# Fitting a nanobody to a helical face of GTP cyclohydrolase III

A surface that mixes hydrocarbon with charge poses a chemical problem: a binder has to cover the nonpolar side chains without stripping water from charged groups that it cannot pair. The largely helical site studied here, on GTP cyclohydrolase III from Nitrososphaerota, was such a surface. It offered leucine, isoleucine and alanine alongside glutamate, lysine and arginine, and the binder was a nanobody of 124 residues.

Target sequence: MIQLTIIRIEGYGPWTLTLGYDREAQLQMLQARIYHDVQRLFHEKDCLVYFNRFDEYFAITNGVTVAQHAEIAHALAILYNDLKMSMAIGAGKTALEASMSAYNARKENRLADEKARIFGSAAASGETSAQIMHIDVDSSTKLTGRLSPYEVTALVMKLYGRLAEEFLKLDALTFFLGGDNFMVISNGVTGAQADEVIKKVTAGLDVKFNCGIGIGKNGRRAAEAATKALDTIRDMRDEGKIQTIYEIRC

Starting nanobody: QVQLVESGGGLVQAGGSLKVSCAASGRTSGIVAMAWFRQAPGKEREFVSGIIGDSYTIYADSVKGRFTISRDNTKNTVSLQMDSLKPEDTAVYYCAALSPDEDSDDPGSYKRYWGQGTQVTVSS

Predicted starting complex, target first:
Amino acid sequence: MIQLTIIRIEGYGPWTLTLGYDREAQLQMLQARIYHDVQRLFHEKDCLVYFNRFDEYFAITNGVTVAQHAEIAHALAILYNDLKMSMAIGAGKTALEASMSAYNARKENRLADEKARIFGSAAASGETSAQIMHIDVDSSTKLTGRLSPYEVTALVMKLYGRLAEEFLKLDALTFFLGGDNFMVISNGVTGAQADEVIKKVTAGLDVKFNCGIGIGKNGRRAAEAATKALDTIRDMRDEGKIQTIYEIRC
Amino acid sequence: QVQLVESGGGLVQAGGSLKVSCAASGRTSGIVAMAWFRQAPGKEREFVSGIIGDSYTIYADSVKGRFTISRDNTKNTVSLQMDSLKPEDTAVYYCAALSPDEDSDDPGSYKRYWGQGTQVTVSS
């Protein structure tokens, strides 16, 4: 069972129109600050947060109660005077199920905490597990030595779209981290299924991926395990051992 | 409805310490968070530190490890202990309090209250 929280800035689009025509740099700086603060506040509660859109974040919130969400909501309210945020909590066996549960709770106005604008409910059971895949382009692909900066960007965006589409067929949610790194919230996806997706996505492209799979009781532990798994793949290649996918349980 | 009064500002040498305090009065039962902001000349007001509920504290990166926020629940007072002060910490320090807006039809709305500020000056 994975628990996800969707954090949204209410009325973001209309609000940006009140800032005048010279707003672009201010918005970009604001978005960076919000992501920084959202990540820090959730990470202190052993969560990991992913950017989805300028006004929307997905957090892996296994083990986080409604009251703890309210603490974060109040912290964000003190930090961001002009913005109103909401949180929708959902759970499921897969990332897509958990996200749809959160989405439906907000859509149906099912409030867990009206004062903090929190929808849905925290998982009743203490049994929780998060699975994350950290995927990057292997250095042997030598993207920057073969392509100009924007040609690399165009290729990476193509890879992101293919990964997102194929993993969604497996109820997994894919997030772009920048550079050549992707994260997948992948509960219920096996290493064999991940290998199959990677092969399909890279077909016809001269690109090799590494995939570190991390499993832990919460988002922070699963992410740490995924990083260790990815580093292990790199260490094995330094020793002459070829490994594309590696899994660590915390 | 909520009044905030800061105290404890002053002049201090770089490397020194200073404590500022904020006393809240009026309808204080609804306060969910209290915080310190600061504003240096020619700059925008910036967040320094906050305390949510009784004990959940947050700090700006620029002051983490040097500043400590604390709350005295019996006196509705929030204090900021500032150690290892630098000239760049020179600013007017403002207390803020946050309360859910019970008069609003829109859930998740907040009222924000400000103090008048207290000057902190760090000489080199």

All structures and effects on binding described here were computed, and none was measured. Residues are numbered sequentially along each chain, not by an antibody convention. Each mutant was made from the baseline, meaning the best design up to that point, and compared with it.

## 1. G108N

G108N, in the nanobody's CDR3 loop, was predicted to be strongly deleterious. Gly108 had only grazed the target's Lys84, Glu114, Lys115 and Arg117, yet with asparagine there the complex could not be modelled with confidence. Glycine takes little room and allows unusual backbone angles, and the loop may have needed either property. Glycine stayed.

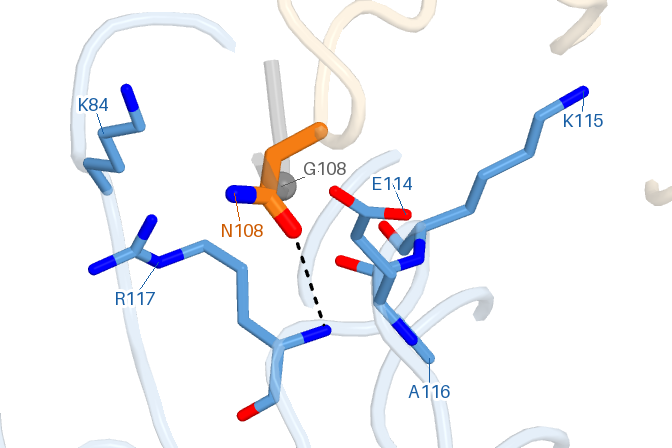
G108N, with the old residue in gray, the new side chain in orange and the target's Lys84, Glu114, Lys115, Ala116 and Arg117 in blue. Here and below, any dashes link polar atoms that lie close in one sampled model; only those that persist from model to model count as bonds in the text.

## 2. G108D

G108D also ranked far below the baseline and was dropped. A carboxylate might seem a natural partner for the target's nearby lysines and arginine, but no reliable binding arrangement emerged. Since neutral and charged replacements fared alike, the likelier cause was the loss of glycine's small size or flexibility.

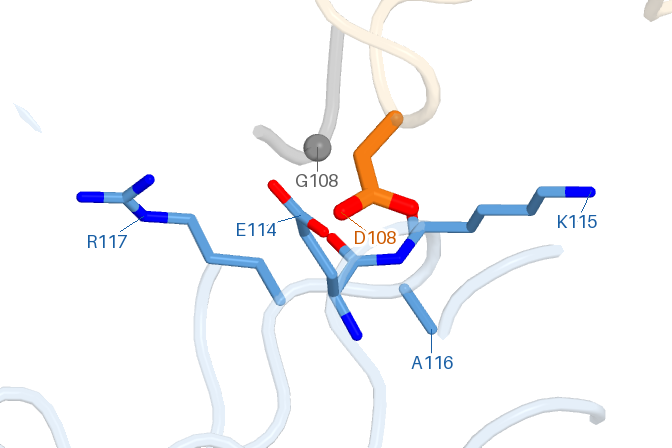
G108D, laid onto the earlier design's pose, beside target residues Glu114, Lys115, Ala116 and Arg117.

## 3. I58L

With I58L, in CDR2, the nanobody was expected to be a stronger binder. Ile58 had rested against the target's Leu79, whereas Leu58 lay against Ala75, a turn earlier on the same helix. These isomers are similarly hydrophobic, but leucine branches one carbon farther from the backbone, so the gain probably came from shape. This mutant became the baseline.

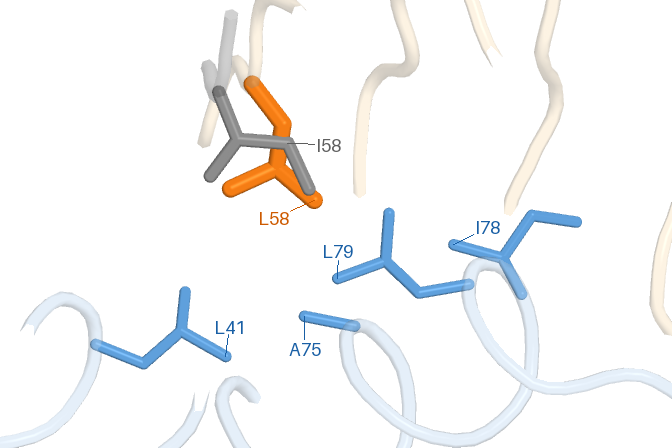
I58L among target residues Leu41, Ala75, Ile78 and Leu79.

## 4. L58T

L58T ranked much lower. Where Leu58 had met the target's Ala75, threonine gave no trustworthy model of the complex. It is shorter than leucine or isoleucine and carries a hydroxyl, so it plausibly left a nonpolar patch poorly covered. Leucine was retained.

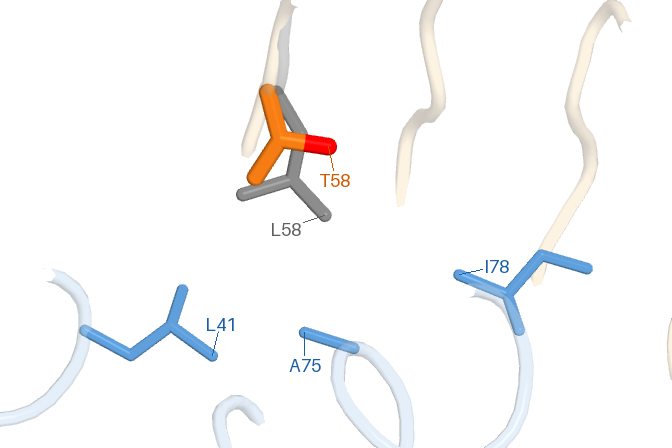
L58T, laid onto the earlier design's pose, near target residues Leu41, Ala75 and Ile78.

## 5. P107S

The CDR3 change P107S was predicted to be beneficial. Pro107 had packed against the target's Glu114 and made a backbone hydrogen bond to Arg117. Ser107 still touched Glu114, hydrogen-bonded to Arg117 and added a backbone hydrogen bond to Lys84. Serine supplies a hydroxyl and a backbone NH, both absent from proline, and it frees the chain from the ring. Extra polar bonding or a more relaxed loop could therefore explain the gain. Ser107 joined Leu58 in the baseline.

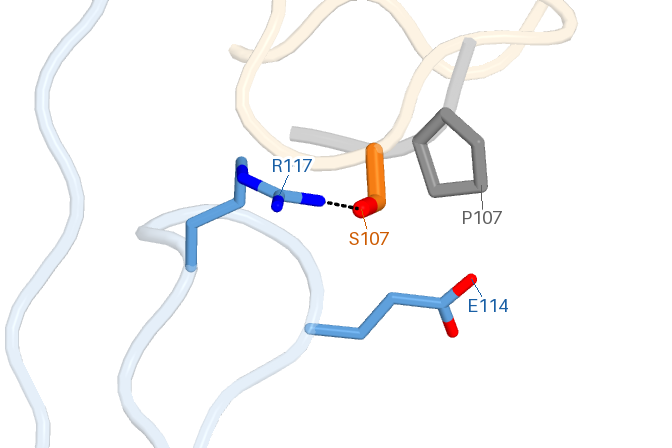
P107S next to the target's Glu114 and Arg117.

## 6. L98N

L98N, near the start of CDR3, gave what was expected to be a weaker binder. Leu98 had covered the target's Ala77 and Ile78. Asn98 still touched Ile78 and formed a hydrogen bond to the backbone of Ala77. Elsewhere, the nanobody's Ala33 reached Ile78, while its Arg112 lost a hydrogen bond to the target's Asn81. A buried amide must give up its bonds to water, and the new contacts apparently did not repay that cost. The change was discarded.

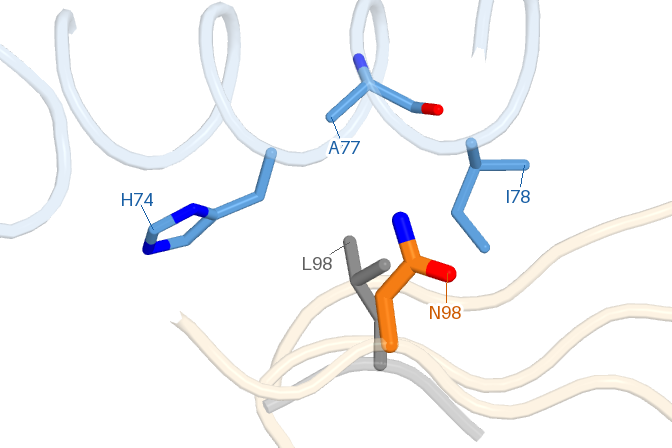
L98N facing target residues His74, Ala77 and Ile78.

## 7. Y56W

The CDR2 mutant Y56W ranked higher than the baseline. Tyr56 had contacted the target's Leu41 and Glu71 and hydrogen-bonded to Glu44. Trp56 preserved these interactions and also packed against Glu44, Lys45 and Ile72, spanning two helices. An indole offers a broad face for aliphatic groups, including the carbon stems of charged residues, and its NH can donate to a carboxylate. That combination probably suited this mixed patch.

The neighbours adjusted too. The nanobody's Tyr59 regained a backbone hydrogen bond to the target's Arg40 that had been present in the starting design. Its Ile52 lost contact with the target's His74, and its Leu58 left Ala75, now resting on Leu41. Trp56 was carried forward with Leu58 and Ser107.

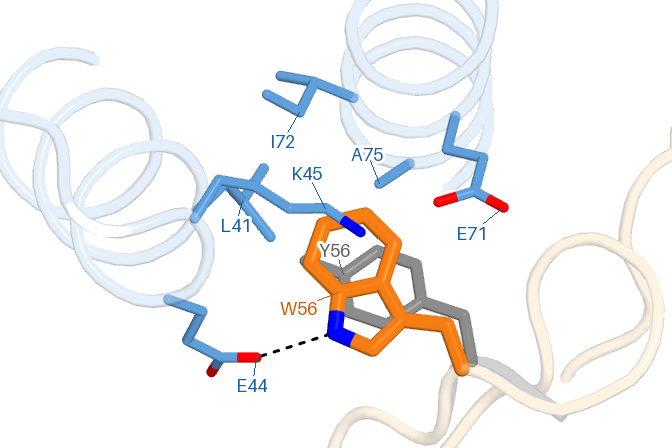
Y56W with target residues Leu41, Glu44, Lys45, Glu71, Ile72 and Ala75.

## 8. L58F

For L58F, the prediction was strongly deleterious. Leu58 had touched the target's Leu41, and Phe58 reached Ala75, Ile78 and Leu79 as well. Those added contacts do not explain the drop, although a rigid ring may have crowded the space near the nanobody's Trp56. Taken with the other variants, this suggested that position 58 preferred a medium-sized aliphatic side chain. Leu58 remained.

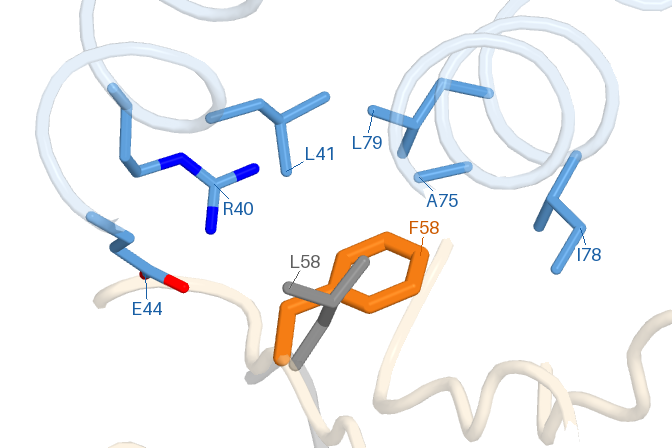
L58F surrounded by the target's Arg40, Leu41, Glu44, Ala75, Ile78 and Leu79.

## 9. Y59F

Y59F, in CDR2, was predicted to be neutral. Tyrosine and phenylalanine made the same backbone hydrogen bond to the target's Arg40, and the nanobody's Leu58 recovered its contact with Ala75. Because position 59 bonded through its main chain, the phenolic hydroxyl seemed dispensable. With no clear gain, the baseline kept tyrosine.

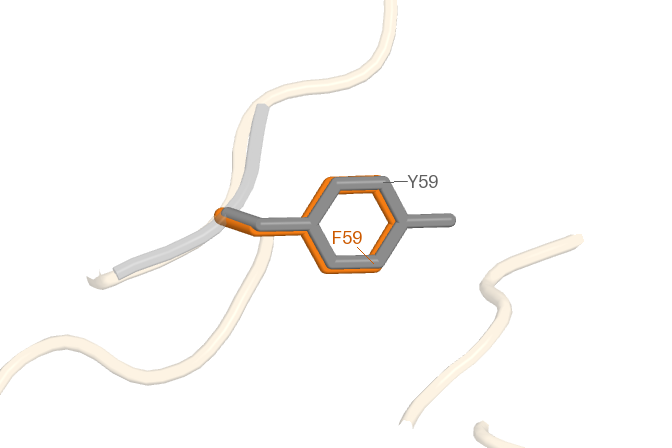
Y59F, with no target residue close enough to be drawn.

## 10. L98P

L98P was expected to be a far weaker binder. In place of leucine's packing on the target's Ala77 and Ile78, there was no dependable model of the interface. Proline is nonpolar, but it lacks leucine's reach, removes a backbone NH and restricts the chain, so it may have both uncovered the patch and distorted the base of CDR3. It was not adopted.

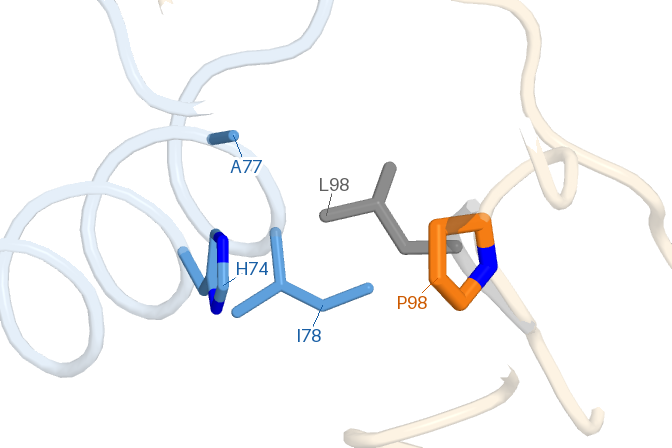
L98P, laid onto the earlier design's pose, opposite target residues His74, Ala77 and Ile78.

## 11. R112K

The CDR3 change R112K left the ranking about where it was. Arg112 had hydrogen-bonded to the target's Asn81 and to the backbone of Ala77 and Ile78, while packing against Ile78 and Asn81. Lys112 kept the bonds to Ile78 and Asn81 and the packing on Ile78, but gave up the rest. A long, positively charged donor of either kind appeared sufficient at the end of this helix, where backbone carbonyls tend to be exposed. Arginine stayed in the baseline.

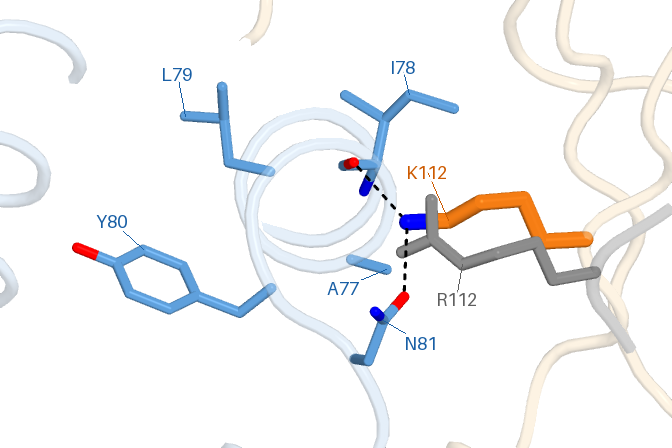
R112K beside target residues Ala77, Ile78, Leu79, Tyr80 and Asn81.

## 12. L98D

L98D ranked lower and was set aside. Asp98 touched the target's Ile78 but lost leucine's contact with Ala77. Around it, the nanobody's Ala33 and Phe47 gained contact with Ile78 and its Ile52 with His74, while its Phe37 left Ile78 and its Arg112 lost the hydrogen bond to Asn81. Placing a charge against hydrocarbon is costly. Together, the asparagine, proline and aspartate mutants suggested that position 98 needed both nonpolar character and leucine's reach.

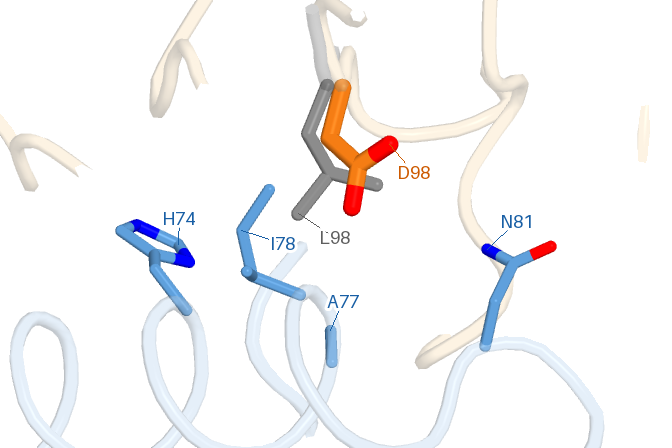
L98D near the target's His74, Ala77, Ile78 and Asn81.

## 13. S109N

S109N, also in CDR3, was predicted to make little difference. Serine and asparagine each only brushed the target's Lys84, so one small polar group presumably served as well as the other. Gly108, just next door, had been similarly peripheral but far less tolerant, which showed that sparse contact was a poor guide to which residues could be changed. Ser109 was kept.

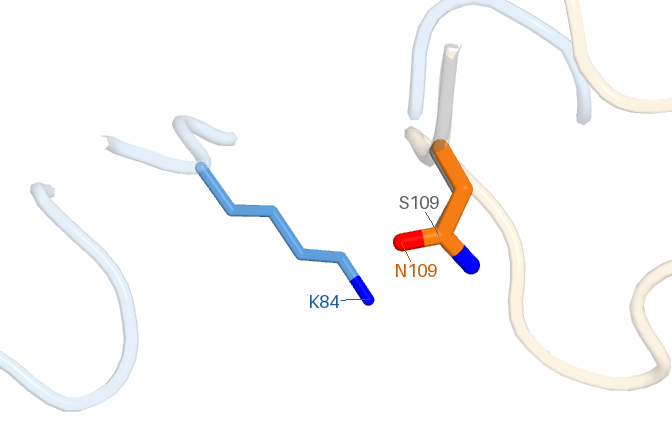
S109N alongside the target's Lys84.

## 14. A35R

The CDR1 change A35R sent the design far down the ranking. The methyl group of Ala35 had sat against the target's Ile78, and with arginine no convincing complex was found. A long, charged side chain probably had neither room nor a partner in this nonpolar spot, though a single variant could not separate size from charge. Alanine remained.

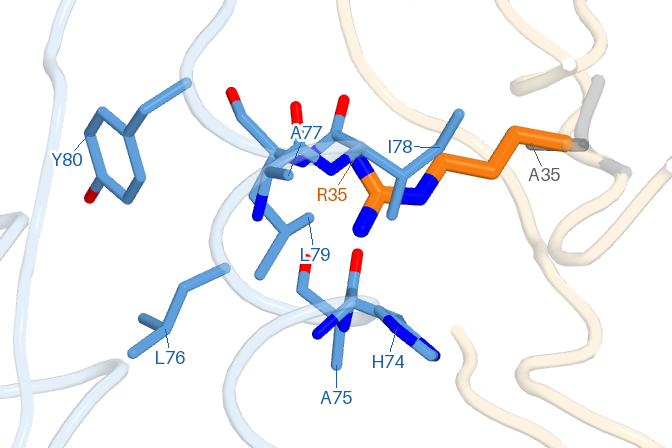
A35R, laid onto the earlier design's pose, against target residues His74 through Tyr80.

## 15. Y110T

Y110T, in CDR3, was predicted to be deleterious. The ring of Tyr110 had lain against the target's His74 and Ala77, whereas Thr110 scarcely reached Ala77. The nanobody's Ile52 picked up a contact with His74, but this did not appear to compensate. Threonine retained a hydroxyl, so the loss most likely reflected the missing length and aromatic surface. Tyr110 was left in place.

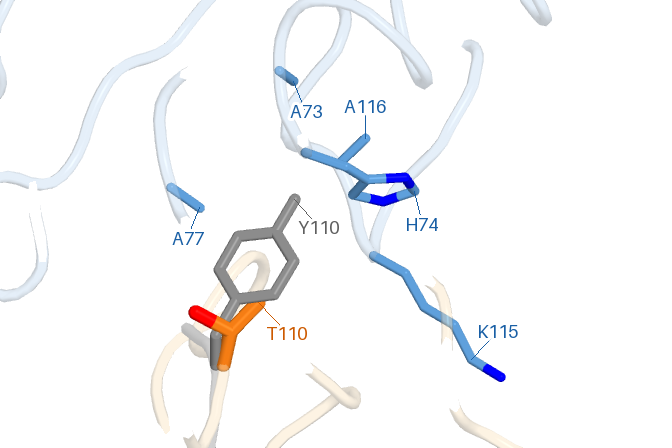
Y110T with target residues Ala73, His74, Ala77, Lys115 and Ala116.

## What the predictions favored

The best design overall was Y56W+I58L+P107S. It ranked far above the starting nanobody, and its interface was predicted with confidence.

Final nanobody: QVQLVESGGGLVQAGGSLKVSCAASGRTSGIVAMAWFRQAPGKEREFVSGIIGDSWTLYADSVKGRFTISRDNTKNTVSLQMDSLKPEDTAVYYCAALSPDEDSDDSGSYKRYWGQGTQVTVSS

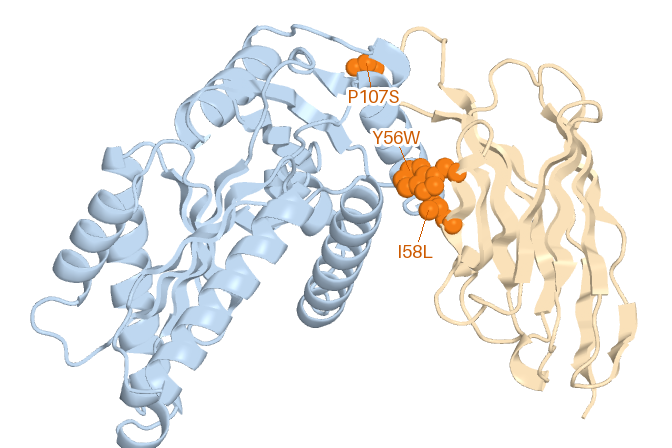
The whole final complex, with the target in pale blue, the nanobody in pale orange and the side chains that differ from the start as orange spheres.

The modelled interface centred on the target helix bearing His74, Ala75, Ala77, Ile78 and Leu79. Here the predictions favored nonpolar cover of the appropriate size from the nanobody: a small alanine at 35, leucine at 98 and an aromatic ring at 110. The nanobody's Val32, Phe37, Phe47 and Ile52 also packed on this helix but were never varied. Toward the helix bearing the target's Leu41 and Glu44, the preferred binder residues were leucine at 58 and tryptophan at 56, which combined broad packing with a hydrogen bond.

Polar groups were favored at the rim. The nanobody's Ser107 bonded to the target's Arg117, its untested Glu102 formed a salt bridge with Lys115, and either arginine or lysine at 112 engaged Asn81 and the nearby backbone. Binder positions 59 and 109 tolerated the conservative changes tried.

The predictions argued against polar residues or proline at binder position 98, arginine at 35, threonine at 110, and either a short polar side chain or a bulky ring at 58. They also favored leaving the nanobody's Gly108 alone, however little of the target it touched.